Interviewer: The target is an HTH luxR-type domain-containing protein, possibly just one domain of it: MTARPENCVDLSAVGDDDRKILNLLYAGFSDASIARRLGVGHRTVQRRVQRLMEQLRANGRVALGARAQELGLLRAMRPPYETGGHPLERTPSRNP

The starting binder is this antibody Fv: VH: QVQLQESGPGLVKPSETLSLTCTVSGGSLSVYQWTWIRQPPGKGLEWIGYITFVGLGFYNPSLKSRVTISVDTSKSQFSLKLSSVTAADTAVYYCATSVRPDEGSDVVMDVWGHGTTVTVSS VL: DIQMTQSPSSVSASVGDRVTITCRASQGIEDALAWYQQKPGKAPKLLIYAASSLQSGVPSRFSGSGSGTDFTLTISSLQPEDFATYYCQQSYDLSRTFGQGTKVEIK

Folding the sequences together gives this model.
């Protein structure tokens, strides 16, 4: 990327952690739920979402989701009902 | 009052995997994050990464290819694995966490373990 | 990553002196800055969070100020137990970065 043309988006500024945020937004989690899942405060989530909207030139969260999908930043996710619901303290990465 | 204690081998050979465990007592693994930090001799603190209760890990970019952090709630433990170690990985390793409620504030580390020294030597 | 630069690297001071340590972020981080104290052979201890909020149990001679890119830790009247190394850390990003440290030594 050489200049900042009005229609150019710099994807190099969208890191792995930003993609995790985008996927949680796409899955429909609230900022509070995203914050708990990321291990951060609400302010961090709000700042990163705002920054992503600016970086991807999206006016709002629906637009952000659409831009993220258009730019290939989302991973395919299985529908939530296939994985089953859970109480508040889920441990998805562990098996006894 | 949450307490943290690091454990693991104090000596690791080059090219092998460093493996440490942090044992949590006086509280639940349901706090925000489970963090590893290290400090090479005579140098500053280096954040390694953390893991959350849903298994999402976040790592220092310079270490990311070699680091795995995991949680075992049945043992009240979380662990660090650092692969392909060199002498540059010699450090005191700390585990840490935040026990403050989620009130919208940024998360900081207000509980630390005592640290364990790991030396990488032939 | 957001880089945190502390100055000075060290300071020699006497008991009773006012000591000021600065921390500069490579980009704006609002008030998402913490200060830690570390004594030799001990784990770090949280002093200040959110740039200026004093952690419970920390003496009131410690204070923090600043926002954006420039932050200051002040010890209003240095005590013998305050000889330590001090670190800033940003909590603005998911990736948490420490400053390189400032050692406060007895003159």
């Amino acid at each position: 990327m050489t200049a900042r043309p009005e229609n150019c988006v710099d994807l190099s500024a969208v890191g792995d952690d930003d993609r995790k945020i985008l996927n949680l937004l796409y899955a429909g989690f609230s900022d509070a739920s995203i914050a708990r899942r990321l291990g951060v405060g609400h302010r961090t989530v709000q700042r990163r979402v705002q920054r992503l909207m600016e970086q991807l030139r999206a006016n709002g969260r629906v637009a952000l989701g659409a831009r993220a999908q258009e730019l290939g930043l989302l991973r395919a996710m299985r529908p939530p009902y296939e994985t089953g619901g859970h109480p508040l303290e889920r441990t998805p990465s562990r098996n006894p | 009052q949450v307490q943290l204690q690091e454990s693991g081998p104090g000596l690791v050979k080059p090219s092998e995997t460093l493996s440490l465990t942090c044992t949590v007592s006086g509280g639940s693994l349901s706090v925000y994050q489970w963090t590893w930090i290290r400090q090479p001799p005579g140098k500053g603190l280096e954040w390694i990464g953390y893991i959350t209760f849903v298994g999402l890990g976040f790592y220092n970019p310079s270490l990311k290819s070699r680091v795995t952090i995991s949680v075992d709630t049945s043992k009240s433990q979380f662990s660090l694995k650092l692969s392909s170690v060199t002498a540059a990985d010699t450090a005191v390793y700390y585990c840490a966490t935040s026990v403050r409620p989620d009130e919208g504030s940024d998360v900081v580390m207000d509980v630390w373990g005592h640290g364990t020294t790991v030396t990488v030597s032939s | 990553d957001i880089q945190m630069t502390q100055s000075p690297s060290s300071v020699s001071a006497s008991v009773g002196d006012r000591v000021t340590i600065t921390c500069r972020a490579s980009q704006g981080i609002e008030d998402a800055l913490a200060w830690y104290q570390q004594k030799p052979g001990k784990a770090p201890k949280l002093l200040i969070y959110a740039a200026s909020s004093l952690q419970s149990g920390v003496p009131s001679r410690f204070s923090g100020s600043g926002s954006g890119t420039d932050f200051t830790l002040t010890i209003s009247s240095l005590q013998p137990e305050d000889f330590a190394t001090y670190y800033c850390q940003q909590s603005y990003d998911l990736s948490r970065t420490f400053g390189q440290g400032t050692k406060v030594e007895i003159k």

How does it sit?

Designer: All structures and binding effects here are computed estimates that would need experimental confirmation. Numbering runs sequentially along each chain; H: and L: mark the antibody's heavy and light chains, and unprefixed residues are the target's.

CDR-H2 lies against the helical stretch from Arg36 to Leu38, while CDR-H3 reaches Val40 in the adjoining loop and Thr44 beyond it. Acidic light-chain residues pair with Arg43, Arg47 and Arg48 on the next helix. The best design so far is our template, and each candidate is built on it and compared with it.

Interviewer: The first candidate has leucine in place of H:Phe58, which rests against Asp17, Lys20 and Leu38, and isoleucine in place of H:Ser105, which grazes Gly41. Should I expect binding to stay intact, or change?

Designer: Expect a change for the worse, with no reliable pose. Leucine may cover that patch less well than a flat ring, but either edit could be responsible.

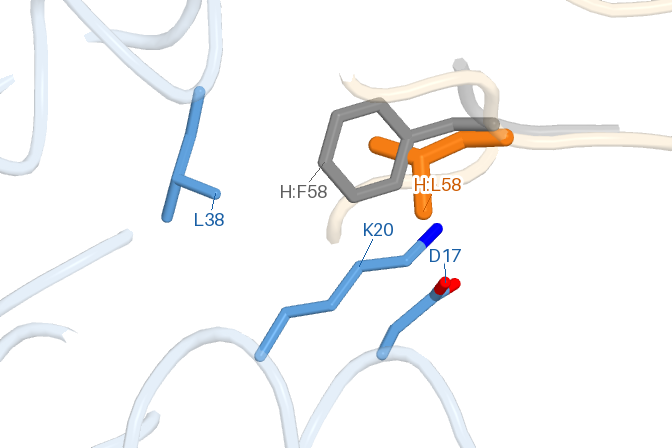
Leucine in place of H:Phe58 near Asp17, Lys20 and Leu38, overlaid on the template's pose, with the old side chain gray, the new one orange and target residues blue. Here and below, any dashes link polar atoms that lie close in one sampled model; the discussion ignores those that don't recur across predictions.

Interviewer: Could you help me understand how tyrosine in place of H:Arg100, which has no lasting target contact, affects recognition?

Designer: Predicted recognition looks essentially the same, so the template stays. The ring settles against Arg36, but the pose shifts and L:Tyr92 loses its backbone hydrogen bond to Arg47, perhaps cancelling the gain.

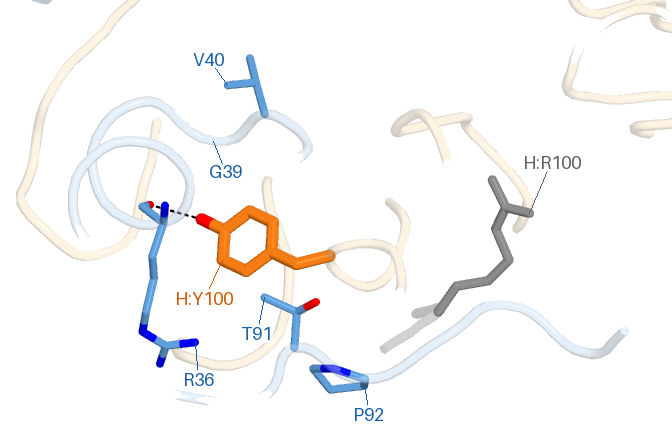
Tyrosine in place of H:Arg100 near Arg36, Gly39 and Val40, with the old binder overlaid on the new pose.

Interviewer: H:Ser30, in CDR-H1, also lacks a steady contact. What's the effect of isoleucine in its place?

Designer: Neutral, as predicted. Isoleucine finds no partner either, and we don't keep it.

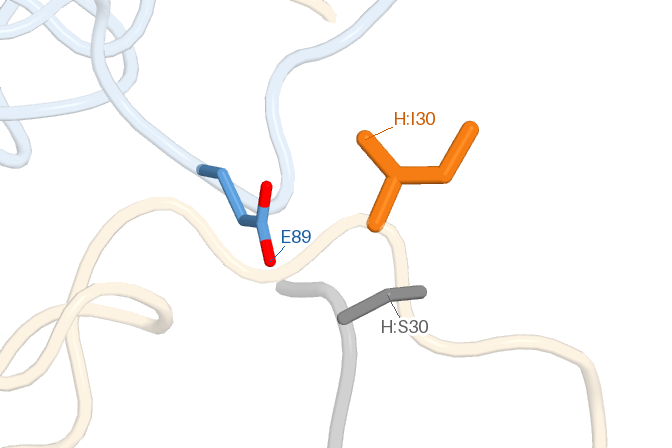
Isoleucine in place of H:Ser30, shown with Glu89.

Interviewer: Now take tyrosine in place of H:Arg100 again, with aspartate in place of H:Gly104, which brushes Gly41 to Arg43, and serine in place of L:Asp93, which pairs with Arg48. Does binding hold or change?

Designer: It is predicted to change for the better, and this becomes the template. In a shifted pose, H:Tyr100 hydrogen-bonds to the backbone of Ala35 and Val40 and leans on Arg36. H:Asp104 lies against Arg43, and L:Ser93 hydrogen-bonds to Asp17, although the heavy chain loses some contacts with Asp16, Asp17 and Lys20. An acid plausibly suits Arg43, while serine can approach Asp17 without repulsion. Tyrosine alone was neutral, so the gain seems to need at least one of the other edits.

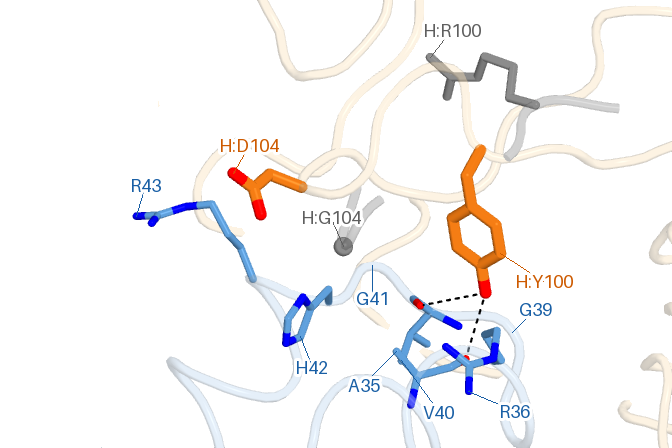
Tyrosine in place of H:Arg100 and aspartate in place of H:Gly104 near Ala35, Arg36 and Gly39 to Arg43, with the old binder overlaid on the new pose.

Interviewer: H:Leu56 skims Arg37, H:Asp106 hydrogen-bonds to Gly41's backbone and Thr44, and L:Asp31 pairs with Arg47. How does recognition fare with isoleucine, asparagine and leucine in their respective places?

Designer: It suffers in the prediction, so we drop these. The pose moves and H:Ile56 packs against Arg37, but H:Asn106 and L:Leu31 hold no steady contacts. Removing two negative charges beside an arginine-rich helix is a likely cause.

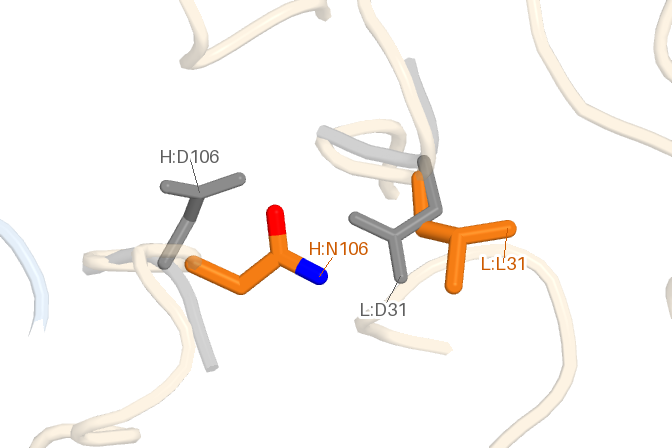
Asparagine in place of H:Asp106 and leucine in place of L:Asp31, with the old binder overlaid on the new pose and no target residue close enough to draw.

Interviewer: H:Val107 sits against Gly39. L:Tyr92 lies on Thr44 and Arg48, hydrogen-bonding to Arg48 through backbone and also to Arg51. What's the effect of methionine in place of H:Val107 and lysine in place of L:Tyr92?

Designer: Strongly negative in the prediction, with no trustworthy pose. Lysine puts positive charge among arginines, and methionine may crowd the loop; their shares can't be separated.

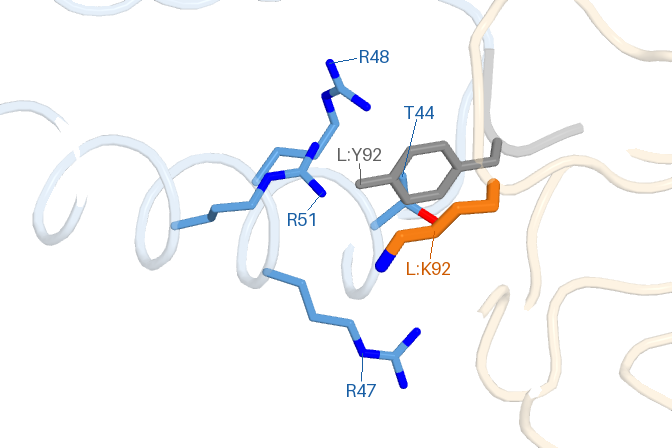
Lysine in place of L:Tyr92 near Thr44, Arg47, Arg48 and Arg51.

Interviewer: Next is histidine in place of L:Tyr92, arginine in place of H:Asp104 beside Arg43, and glycine in place of H:Thr52, which touches Arg37 and hydrogen-bonds to its backbone. Should binding stay intact?

Designer: Expect it to get much worse; no convincing pose emerges. Glycine removes a hydroxyl, arginine may repel Arg43, and histidine has less reach than tyrosine. Any could contribute.

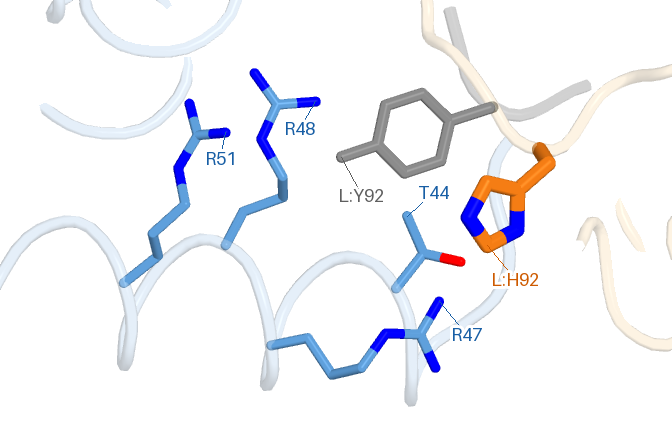
Histidine in place of L:Tyr92 near Thr44, Arg47, Arg48 and Arg51.

Interviewer: Help me understand recognition with asparagine in place of the noncontacting H:Ser30, and phenylalanine in place of H:Tyr50, which touches Leu38 and Gly39 and hydrogen-bonds to Leu38's backbone.

Designer: Predicted recognition suffers badly, and the pose becomes uncertain. Since H:Ser30 tolerated isoleucine, I suspect the missing tyrosine hydroxyl, though that edit isn't isolated.

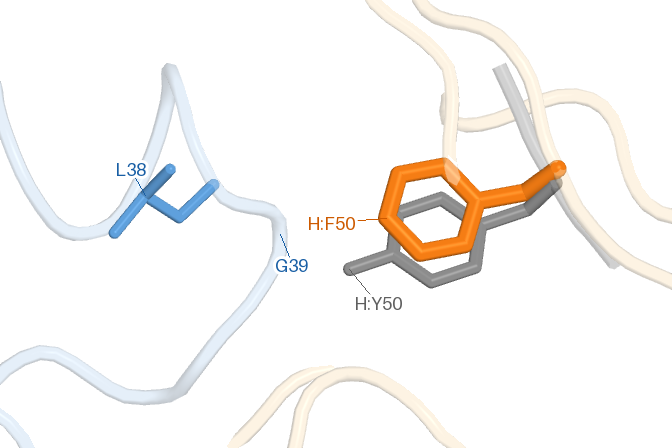
Phenylalanine in place of H:Tyr50 near Leu38 and Gly39, overlaid on the template's pose.

Interviewer: L:Leu94 nestles against Asp17, Lys20 and Leu38, with a backbone hydrogen bond to Asp17. L:Arg96 hydrogen-bonds to Gly39's backbone. What's the effect of proline in place of L:Leu94, threonine in place of L:Arg96, and lysine in place of H:Val107 beside Gly39?

Designer: Very negative, by prediction, with no dependable pose. Proline has no backbone NH to donate, threonine probably can't reach Gly39, and lysine brings charge to a nonpolar contact.

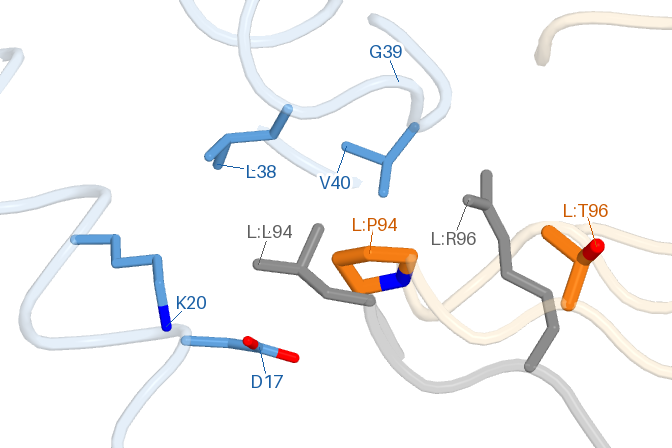
Proline in place of L:Leu94 and threonine in place of L:Arg96 near Asp17, Lys20 and Leu38 to Val40.

Interviewer: Consider phenylalanine in place of H:Tyr100, with its bonds to Ala35 and Val40, leucine in place of L:Asp31, partner of Arg47, and glutamate in place of L:Ser91, which grazes Val40. Intact or changed?

Designer: Changed for the worse, as modelled. The pose shifts and none of the three keeps a steady contact. Phenylalanine lacks the hydroxyl and leucine the charge, and either loss could matter.

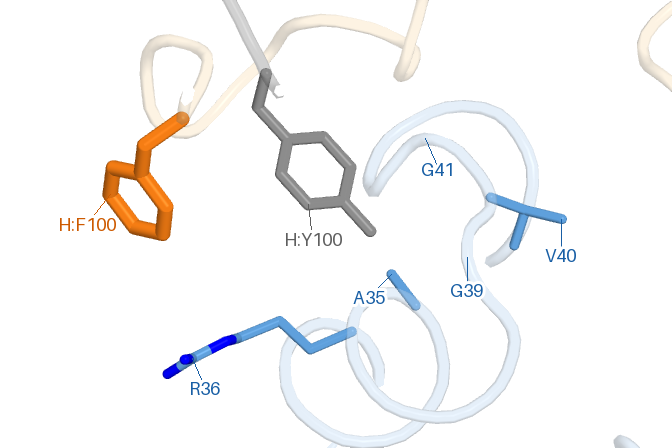
Phenylalanine in place of H:Tyr100 near Ala35, Arg36 and Gly39 to Gly41.

Interviewer: H:Phe58 and L:Leu94 both cover Lys20 and Leu38, and L:Leu94 also holds Asp17. How is recognition affected by leucine in place of H:Phe58 and serine in place of L:Leu94?

Designer: It is predicted to fall sharply, leaving no credible pose. Shrinking both side chains probably uncovers their shared patch around Leu38.

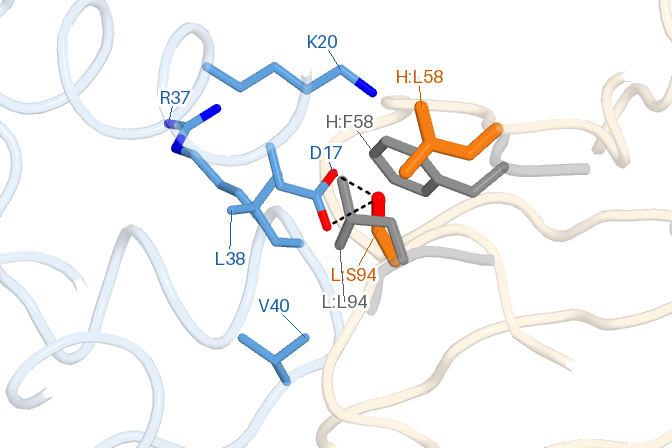
Serine in place of L:Leu94 and leucine in place of H:Phe58 near Asp17, Lys20, Arg37, Leu38 and Val40.

Interviewer: What's the effect of tryptophan in place of H:Tyr100, arginine in place of L:Ser91, and glycine in place of L:Ser93? That covers the bonds to Ala35 and Val40, the light touch on Val40, and the bond to Asp17.

Designer: The predicted effect is strongly negative. In a shifted pose, tryptophan rests on Val40 without tyrosine's hydrogen bonds, glycine only brushes Val40 and Thr44, and arginine finds no partner. Added bulk apparently doesn't make up for the lost hydroxyls.

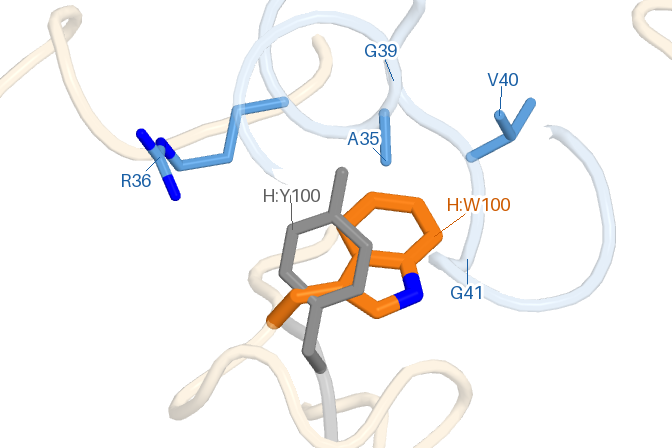
Tryptophan in place of H:Tyr100 near Ala35, Arg36 and Gly39 to Gly41.

Interviewer: Should binding change with valine in place of the noncontacting H:Leu29, serine in place of L:Asp31 at Arg47, and alanine in place of L:Tyr92 at Thr44, Arg48 and Arg51?

Designer: Expect a large change for the worse, without a reliable pose. Losing both a ring and a salt bridge on one helix is the likeliest explanation.

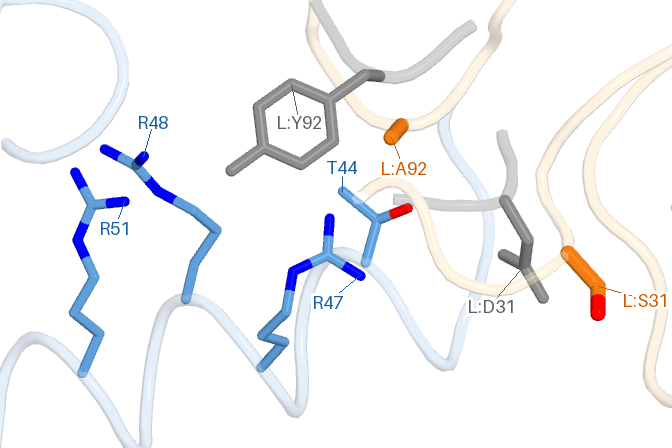
Alanine in place of L:Tyr92 and serine in place of L:Asp31 near Thr44, Arg47, Arg48 and Arg51.

Interviewer: L:Glu30 lies against Arg47 and forms salt bridges with it and Arg51. What does aspartate in its place do to recognition?

Designer: Predicted recognition improves, making this the template. Aspartate still touches Arg47 but pairs only with Arg51. Elsewhere, L:Asp31 gains a salt bridge and H:Asp104 a backbone hydrogen bond, both with Arg43, while H:Tyr50 loses its packing. The shorter acid may let its neighbours settle better; its own contacts don't explain the gain.

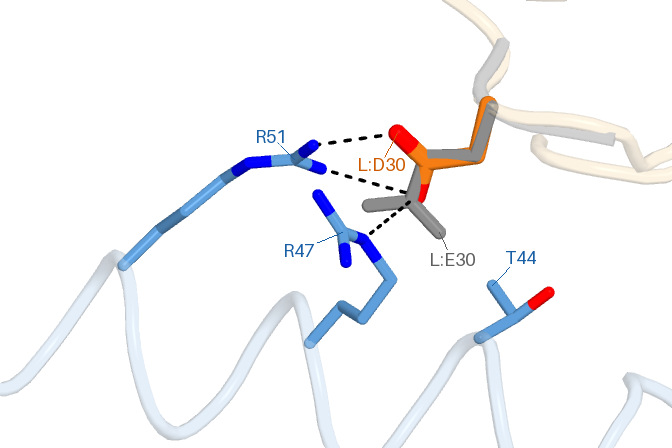
Aspartate in place of L:Glu30 near Thr44, Arg47 and Arg51.

Interviewer: What about leucine in place of L:Tyr92 alone, at Thr44, Arg48 and Arg51?

Designer: Negative, and heavily so in the prediction: no pose is convincing. This isolates the position and suggests hydrophobic bulk isn't enough. Tyrosine offers both a flat face and a hydroxyl, a combination that lysine, histidine and alanine also lack.

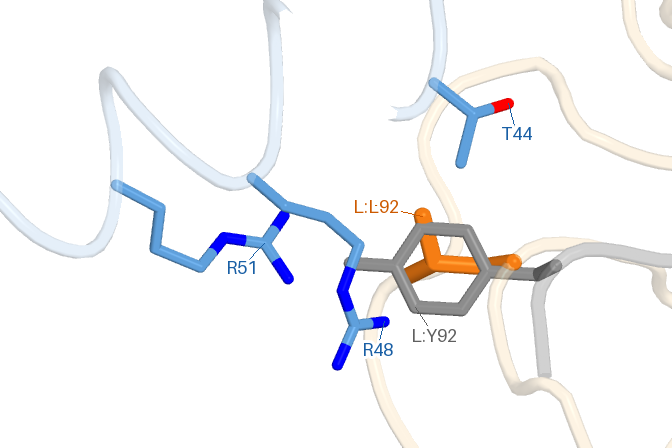
Leucine in place of L:Tyr92 near Thr44, Arg48 and Arg51.

Interviewer: H:Leu56 now rests on Arg37. Would glutamate in its place leave binding intact?

Designer: It should, by prediction, and the template stays. Glutamate forms no lasting contact, so the leucine's packing seems dispensable, and a nearby arginine doesn't guarantee a salt bridge.

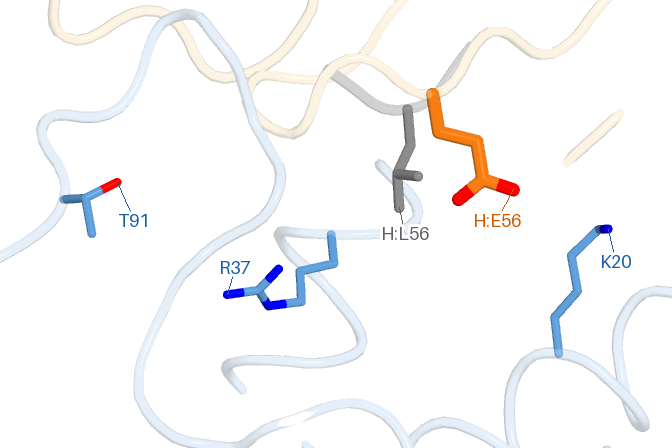
Glutamate in place of H:Leu56 near Lys20, Arg37 and Thr91.

Interviewer: How does proline in place of L:Ser93, which hydrogen-bonds to Asp17, affect recognition?

Designer: Modelled recognition suffers greatly, and no dependable pose remains. Like glycine, proline lacks the hydroxyl, and it may also distort CDR-L3 between L:Tyr92 and L:Leu94.

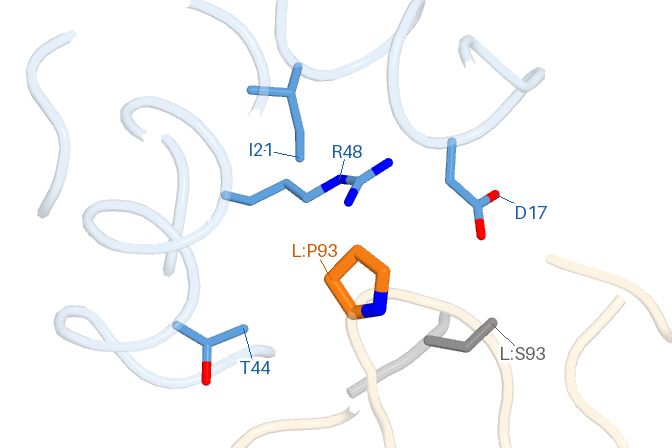
Proline in place of L:Ser93 near Asp17, Ile21, Thr44 and Arg48.

Interviewer: H:Asp106 touches Gly41 and hydrogen-bonds to its backbone and to Thr44, while H:Val107 now only grazes Gly39. What's the effect of glutamate in place of H:Asp106 and proline in place of H:Val107?

Designer: Positive in the prediction, and both are kept. The pose shifts, glutamate preserves both hydrogen bonds, and proline fits against Gly39 and Val40. Its compact ring may suit this loop and stiffen CDR-H3, though neither edit can take the credit alone.

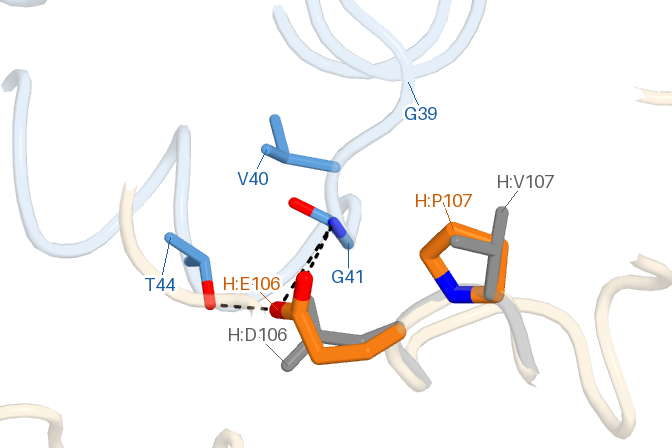
Glutamate in place of H:Asp106 and proline in place of H:Val107 near Gly39, Val40, Gly41 and Thr44.

Interviewer: Which design is best overall?

Designer: That last candidate, predicted to bind far better than the start, with a confidently modelled interface. It carries H:Tyr100, H:Asp104, H:Glu106, H:Pro107, L:Asp30 and L:Ser93.

Its sequence is: VH: QVQLQESGPGLVKPSETLSLTCTVSGGSLSVYQWTWIRQPPGKGLEWIGYITFVGLGFYNPSLKSRVTISVDTSKSQFSLKLSSVTAADTAVYYCATSVYPDEDSEPVMDVWGHGTTVTVSS VL: DIQMTQSPSSVSASVGDRVTITCRASQGIDDALAWYQQKPGKAPKLLIYAASSLQSGVPSRFSGSGSGTDFTLTISSLQPEDFATYYCQQSYSLSRTFGQGTKVEIK

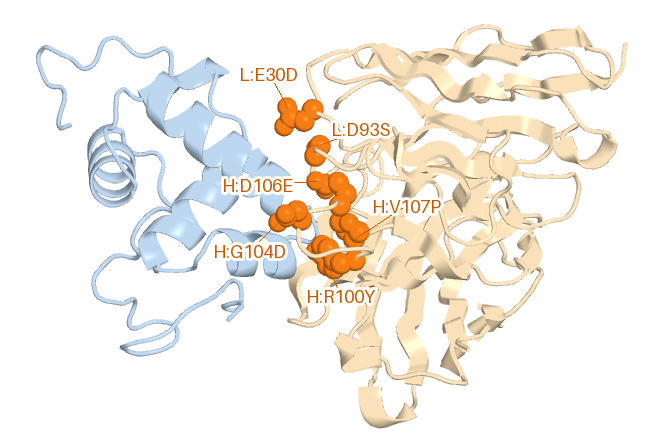
The final complex, with the target pale blue, the binder pale orange and side chains that differ from the start as orange spheres.

Interviewer: So what does this target want from a binder?

Designer: The predictions favor acids along the arginine-rich helix: H:Asp104 at Arg43, L:Asp31 at Arg47, and L:Asp30 at Arg47 and Arg51, with L:Tyr92 lying across Thr44 and Arg48.

They also favor hydrogen bonds to the backbone from Ala35 to Gly41, supplied by H:Tyr50, H:Thr52, H:Tyr100, H:Glu106 and L:Arg96. Nonpolar cover comes from H:Phe58 and L:Leu94 over Leu38 and the compact H:Pro107 at the loop, while the small, polar L:Ser93 meets Asp17.

They argue against replacing L:Tyr92 or putting proline in place of L:Ser93. Less certainly, because those edits came in groups, they discourage removing the hydroxyls or acids, shrinking the cover on Leu38, and adding positive charge near the arginines.